# Fitting a nanobody to a DUF1508 protein

Our target was a DUF1508 domain-containing protein from Bacteroidota: MILEFTDDEITPIHTKNMKREPTFEIARSRDKKYYWNLKASFGQVLLTSGIYSSKDNCIEGIVLSKESIKNSNFLPQQTTNGEYYIVQISIDCQFLSRSEFYSTKESMEIGLIAIKKCIPIADIFEIL

Our starting binder was this nanobody: QVQLVESGGGLVQAGGSLRLSCAASGFISINSMSYWYRQAPGKEREWVAAILYAGDLIRYADSVKGRFTISRDNAKNTVYLQMNSLKPEDTAVYYCNVRDAERFLEGINYWGQGTQVTVSA

The predicted pose of the binder on its target:
């Protein structure tokens, strides 16, 4: 007989039956503020958020990211060195997150497809 | 580092016009995202307009489309909001906001002090 796990000790038991690859991971910045990363399978970071003053605001940012998945919410960009990246904005144009840098426009477009597929299925984890 | 100073607010009759300015002291990247927000008494701050990058993308809230125009003068390091056909519901403190998306983890998110706009009936 396997003992039941408590909510404050481990990941919920029903999530163990399906390997959950994409995650929104909440992390701490150096100045003790919060941000999140959207990670794909094997840990590749697809999106990194801005900085939040509280964990609750960071979680709200993740919820807003999940609500901001239309093409108009993703803005292709170039760095000053000519690399490509994507900025995610909310419906009211608030900055939500930025993608990794891509060397070509084509890899950026493939990256966007991955981002839009991962966001709806990614669960939230907190890194302690 | 960068300081934003709004100006151009004031009292105006309904149907009138005002031009707000947001002057930045210091370097603002061509990759910056510039915004106008407003906050009426007792209400939450709301987004009004955005001009992203070097002016490649311009967006407006539905409530101001066709009446307000955001623009940018890179040589003067200044963002403008031309407000025409003003209505009493446009009464608010207007705030300028600038973000640098390329270096976002450095916490580059600047706000001005605000400028009051009052539209009388």

The structures and binding effects described here were all predicted by computation, and none was measured. Numbering runs sequentially along each chain, without an antibody scheme.

Let's begin with the site, a surface of strands and loops. Binder Tyr35, Trp47, Ala50 and Arg59 gathered around the target loop bearing Cys93, while framework Tyr37 hydrogen-bonded to target Gln94. From CDR2, Tyr53 and Leu57 met target Leu75. CDR3 reached across the strands, setting Phe104 against target Phe95 and Arg98, and Leu105 against target Thr48 and Ile51.

## CDR3 and the target strands

Trial 1 introduced Y53W/R99G/E102F, and computed binding went down sharply. Binder Tyr53 had rested on target Leu75 and Gln77. In CDR3, Arg99 had grazed target Gln94 and Phe95, and Glu102 had met Thr79. The variant could not be placed reliably, so its contacts offered no explanation.

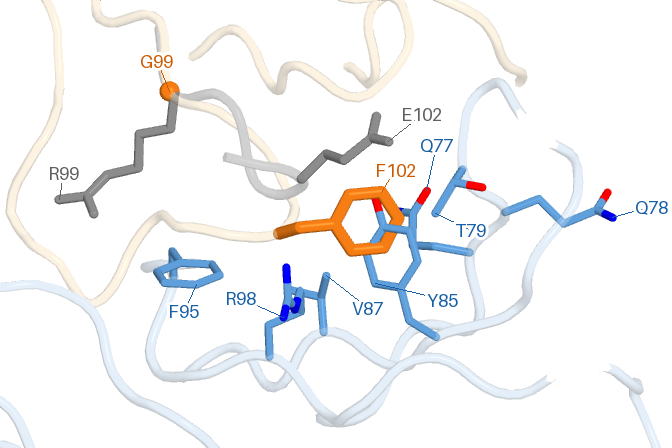
E102F and R99G near target Thr79, Tyr85, Phe95 and Arg98, with old side chains gray, new ones orange and target residues blue. These views use one predicted model apiece and draw its polar contacts as dashes; only those that persist from model to model count as bonds in the text.

Trial 2, again from the start, introduced R99Q/N109S in CDR3, and computed binding went up sharply. Gln99 settled against target Phe95, which arginine had only brushed, while position 109 had no lasting contact before or after. Binder Phe104 exchanged target Thr48 for Leu96 and Ser97, and Leu105 gained Ser49, although Trp47 left Cys93 and Tyr53 left Gln77. Perhaps the pair seated CDR3 better. Both mutations were carried forward.

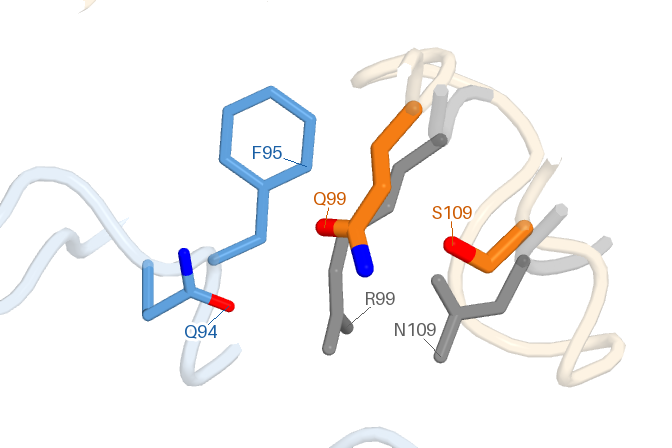
R99Q/N109S with target Gln94 and Phe95.

In trial 3, M33L/A50R/F104Q, one mutation per CDR, ranked lower than the best design so far. The pose changed. Binder residue 33 moved from target Phe95 to Thr79 and Phe101, and residue 50 traded target Cys93 for a salt bridge with Glu83. Gln104 met target Gln77 and hydrogen-bonded to Tyr85, away from the patch phenylalanine had covered. The new polar bonds apparently did not repay the lost packing.

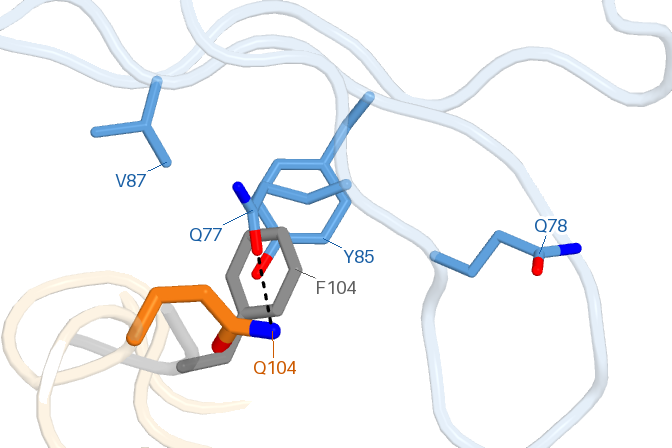
F104Q among target Gln77, Gln78, Tyr85 and Val87.

## CDR1, from target Tyr85 to Cys93

Trial 4, N31Q/Y35F/L57I, was predicted to be strongly deleterious. In CDR1, residue 31 lost its faint contact around target Gln78 and Tyr85. Phe35 still leaned on target Cys93 but had no hydroxyl to bond with its backbone. Binder Ile57 kept target Leu75, and Trp47 regained Cys93. The missing hydrogen bond was a plausible cause, though it was not isolated.

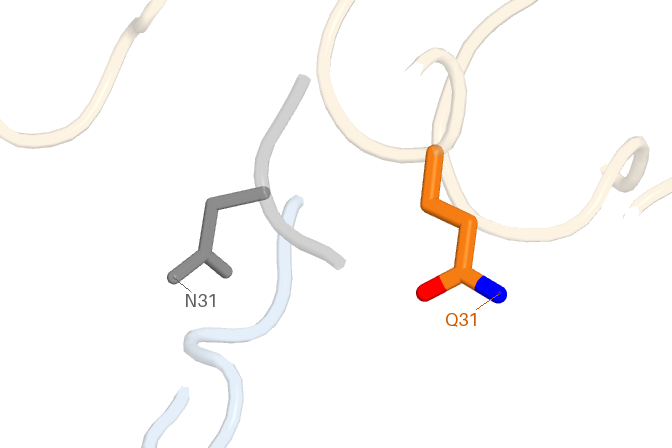
N31Q, with no target residue near enough to be drawn.

With N31Q/Y35Q/A50I, trial 5 ranked much lower. No dependable pose emerged. Binder Tyr35 and Ala50 had both touched target Cys93, so removing a ring while adding a branched side chain may have spoiled the fit there.

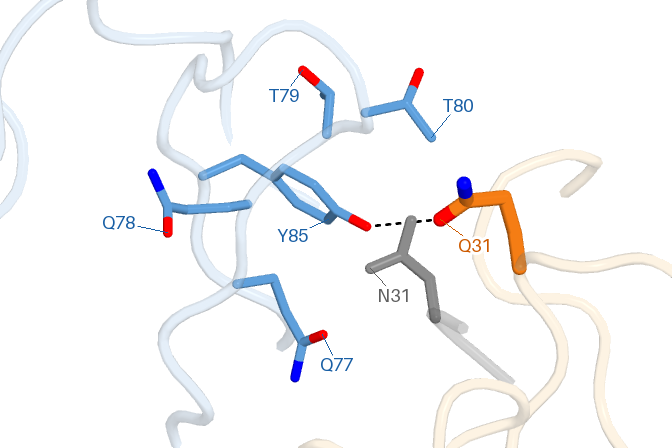
N31Q beside target Gln77, Gln78, Thr79 and Tyr85.

Trial 6 paired N31Y/F104L, and computed binding fell steeply. Binder Asn31 had made only glancing contact, whereas Phe104 had covered target Gly50 and Phe95 through Arg98. Leucine is hydrophobic but lacks that broad, flat face. Without a trustworthy pose, this remained a guess.

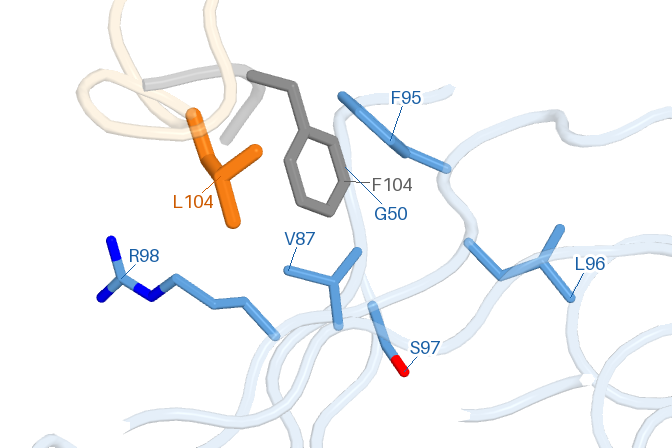
F104L with target Gly50 and Phe95 through Arg98.

## CDR3 beside target Tyr85 and Phe101

Trial 7 brought Q99A/E102L/R103T to CDR3 and was predicted to be beneficial. Ala99 still reached target Phe95, and position 103 stayed free of lasting contact. Leu102 preserved glutamate's contacts with target Thr79 and Tyr85 and its backbone hydrogen bond to Arg98, and added target Phe101. Binder Asn31 also gained a hydrogen bond to target Tyr85. Leucine plausibly suited these aromatic neighbors better than a carboxylate, but the credit belonged to the set. All three were kept, making this the best design so far.

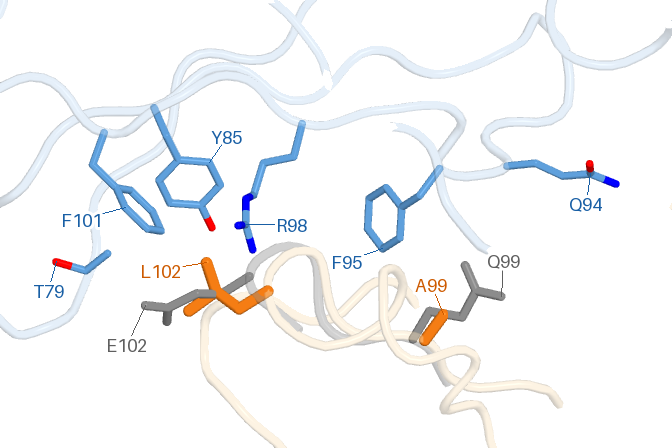
E102L and Q99A near target Thr79, Tyr85, Phe95 and Phe101.

## CDR2 at target Ser72, together with CDR3

In trial 8, R59V/F104V sent computed binding far down. CDR2's Arg59 had lain against target Ser72 and Cys93, hydrogen-bonding to the Ser72 backbone, and valine kept only Cys93. Val104 held only target Phe95. Binder Leu102 also lost its bond to target Arg98, and Leu105 lost Ser49. Valine seemed too short in either place.

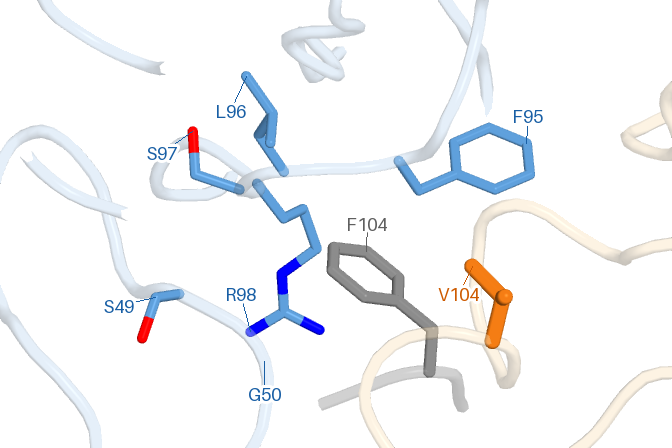
F104V with target Ser49, Gly50 and Phe95 through Arg98.

Trial 9, N31Q/R59F/E106M, ranked far lower and gave no reliable pose. Consider what was replaced. Binder Asn31 had hydrogen-bonded to target Tyr85 and the Gln78 backbone, a geometry the longer glutamine might miss. Phe59 could not supply arginine's side-chain hydrogen bond. Glu106, in CDR3, had merely skimmed target Ile51.

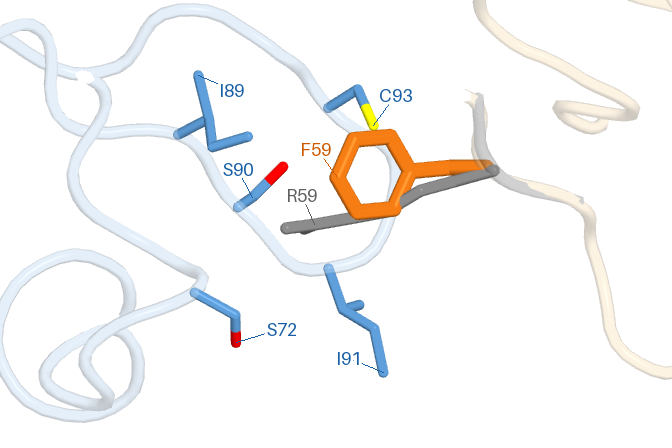
R59F near target Ser72, Ile89 and Cys93.

For trial 10, R59Y/L102P, the prediction was strongly deleterious. Besides exchanging the arginine that had reached target Ser72, it put proline where the binder's backbone had bonded to target Arg98. Proline restricts the backbone and lacks an amide hydrogen, so it may have distorted CDR3, but the placement was too uncertain to tell.

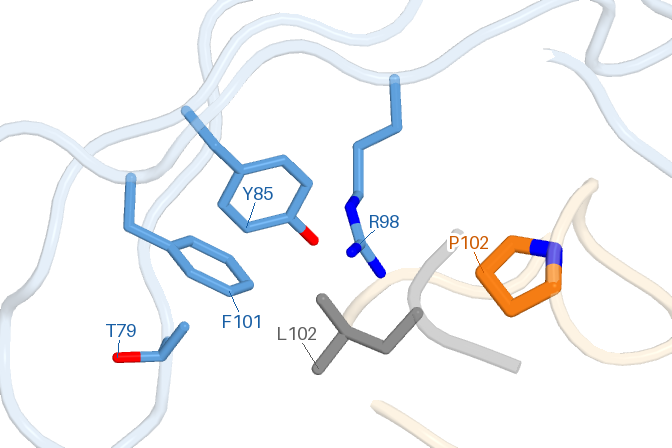
L102P among target Thr79, Tyr85, Arg98 and Phe101.

## Around target Cys93 and Phe95

Trial 11 combined Y35K/A101W/F104S, and computed binding dropped a long way. Lys35 retained the bond to the target Cys93 backbone without tyrosine's packing. In CDR3, Ala101 had touched target Tyr85 and Phe95; tryptophan met Val87 and Phe95 and bonded through its backbone to Arg98. Ser104 had no stable partner, and binder Met33 and Ala99 came off target Phe95. Binder Leu105 traded target Ser49 for a backbone bond with Ile51, while Glu106 approached the like-charged target Asp31. Lost packing and repulsion may have outweighed the gains.

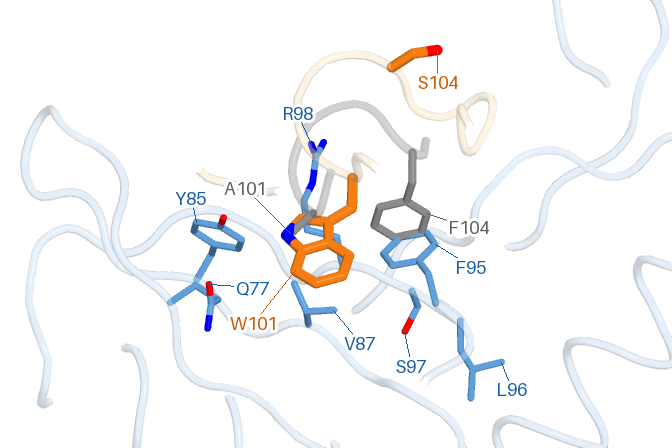
A101W and F104S near target Tyr85, Val87, Phe95 and Arg98.

R59L/D100M/A101E, in trial 12, ranked much lower. Leu59 had no side-chain donor for target Ser72, and Glu101 brought charge where alanine had fitted against target Tyr85 and Phe95. CDR3's Asp100 had scarcely reached Phe95. With no credible pose, the cause stayed open.

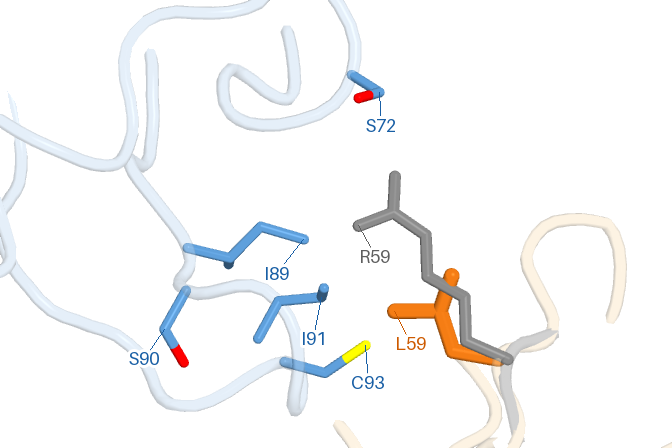
R59L beside target Ser72, Ile91 and Cys93.

Trial 13, Y35L/R59Y/L102E, was predicted to be highly deleterious. Leu35 and Tyr59 still touched target Cys93, but the hydrogen bonds from those positions vanished. Glu102 kept only target Tyr85, while binder Asn31 lost its bond to that residue and Ala101 its packing. Leu57 also left target Leu75. Remember that glutamate had bonded through its backbone to target Arg98 earlier, so it was probably not solely responsible.

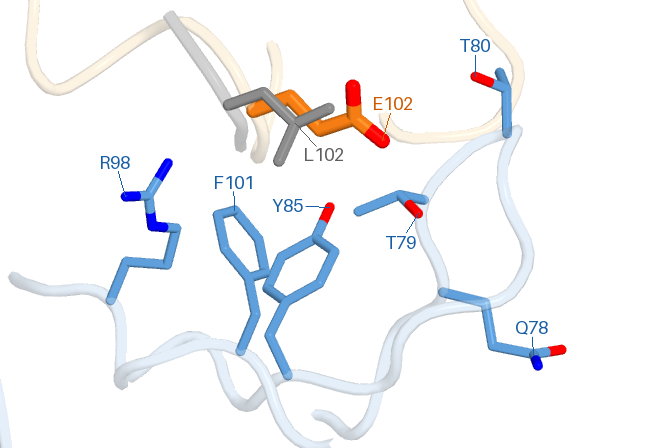
L102E with target Thr79, Tyr85, Arg98 and Phe101.

## CDR3 at target Thr48 and Ser49

Trial 14 placed L102I/F104Y/L105E in CDR3, and computed binding went down heavily. Binder Leu105 had nestled against target Thr48, Ser49 and Arg98. A charge there, a hydroxyl at 104 or altered branching at 102 could each have disturbed the packing, and no reliable structure distinguished them.

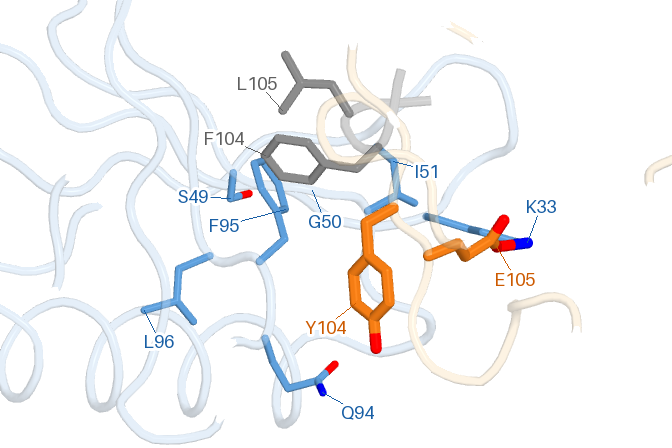
F104Y and L105E near target Ser49, Gly50, Ile51 and Phe95.

Trial 15, Y35R/A99F/L105W, ranked far below the best design so far. Arg35 bonded to the target Cys93 backbone but lost the ring's packing. Phe99 stayed on target Phe95, and Trp105 retained only Thr48. Binder Ala101 left target Tyr85, and Leu102 lost its bond to Arg98, suggesting that the added bulk displaced CDR3.

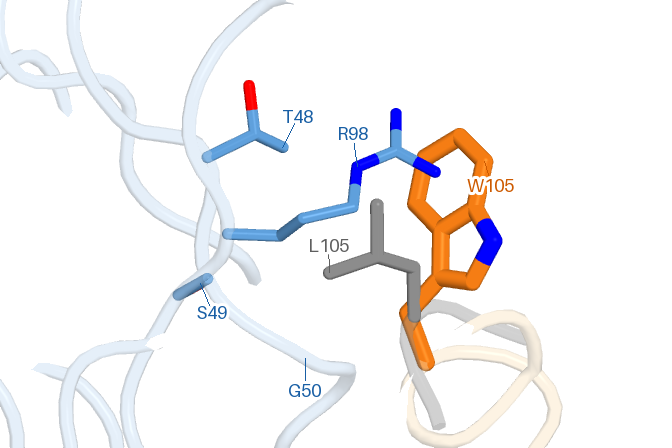
L105W beside target Thr48, Ser49, Gly50 and Arg98.

## The whole interface

The overall best came from trial 7. It carried R99A/E102L/R103T/N109S relative to the start, ranked far above it, and had a confidently predicted interface.

Its sequence was: QVQLVESGGGLVQAGGSLRLSCAASGFISINSMSYWYRQAPGKEREWVAAILYAGDLIRYADSVKGRFTISRDNAKNTVYLQMNSLKPEDTAVYYCNVADALTFLEGISYWGQGTQVTVSA

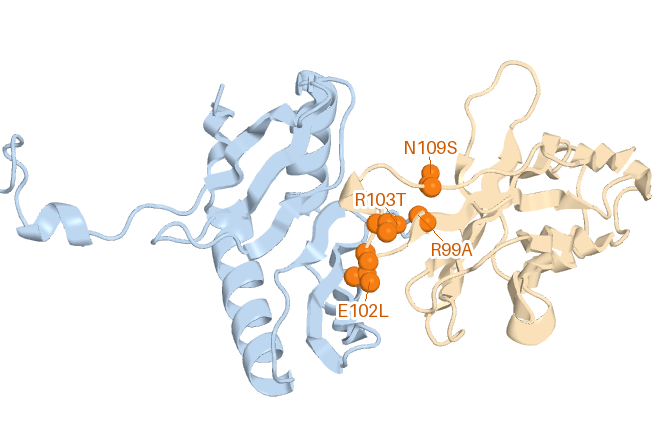
The final complex, with the target pale blue, the binder pale orange and side chains that differ from the start as orange spheres.

So what did this target want? The predictions favored a hydrophobic CDR3 surface: Phe104 spread over target Gly50 and Phe95 through Arg98, Leu102 against target Tyr85 and Phe101 with its backbone bonded to Arg98, and Leu105 beside target Thr48 and Ser49. Next to target Phe95, they favored alanine or glutamine at binder position 99 and alanine at 101.

Around that surface, they favored side chains able to hydrogen-bond to the target's backbone: binder Asn31 to Gln78, Tyr35 to Cys93 and Arg59 to Ser72. Tyrosine alone among the residues tried at 35 supplied both the bond and the packing.

Every variant that replaced one of those three, or Phe104, ranked lower, as did those with charge or extra bulk at binder positions 101 or 105, or proline at 102. Those were the changes the predictions argued against, although mutations always came in groups and their individual effects remained inferences.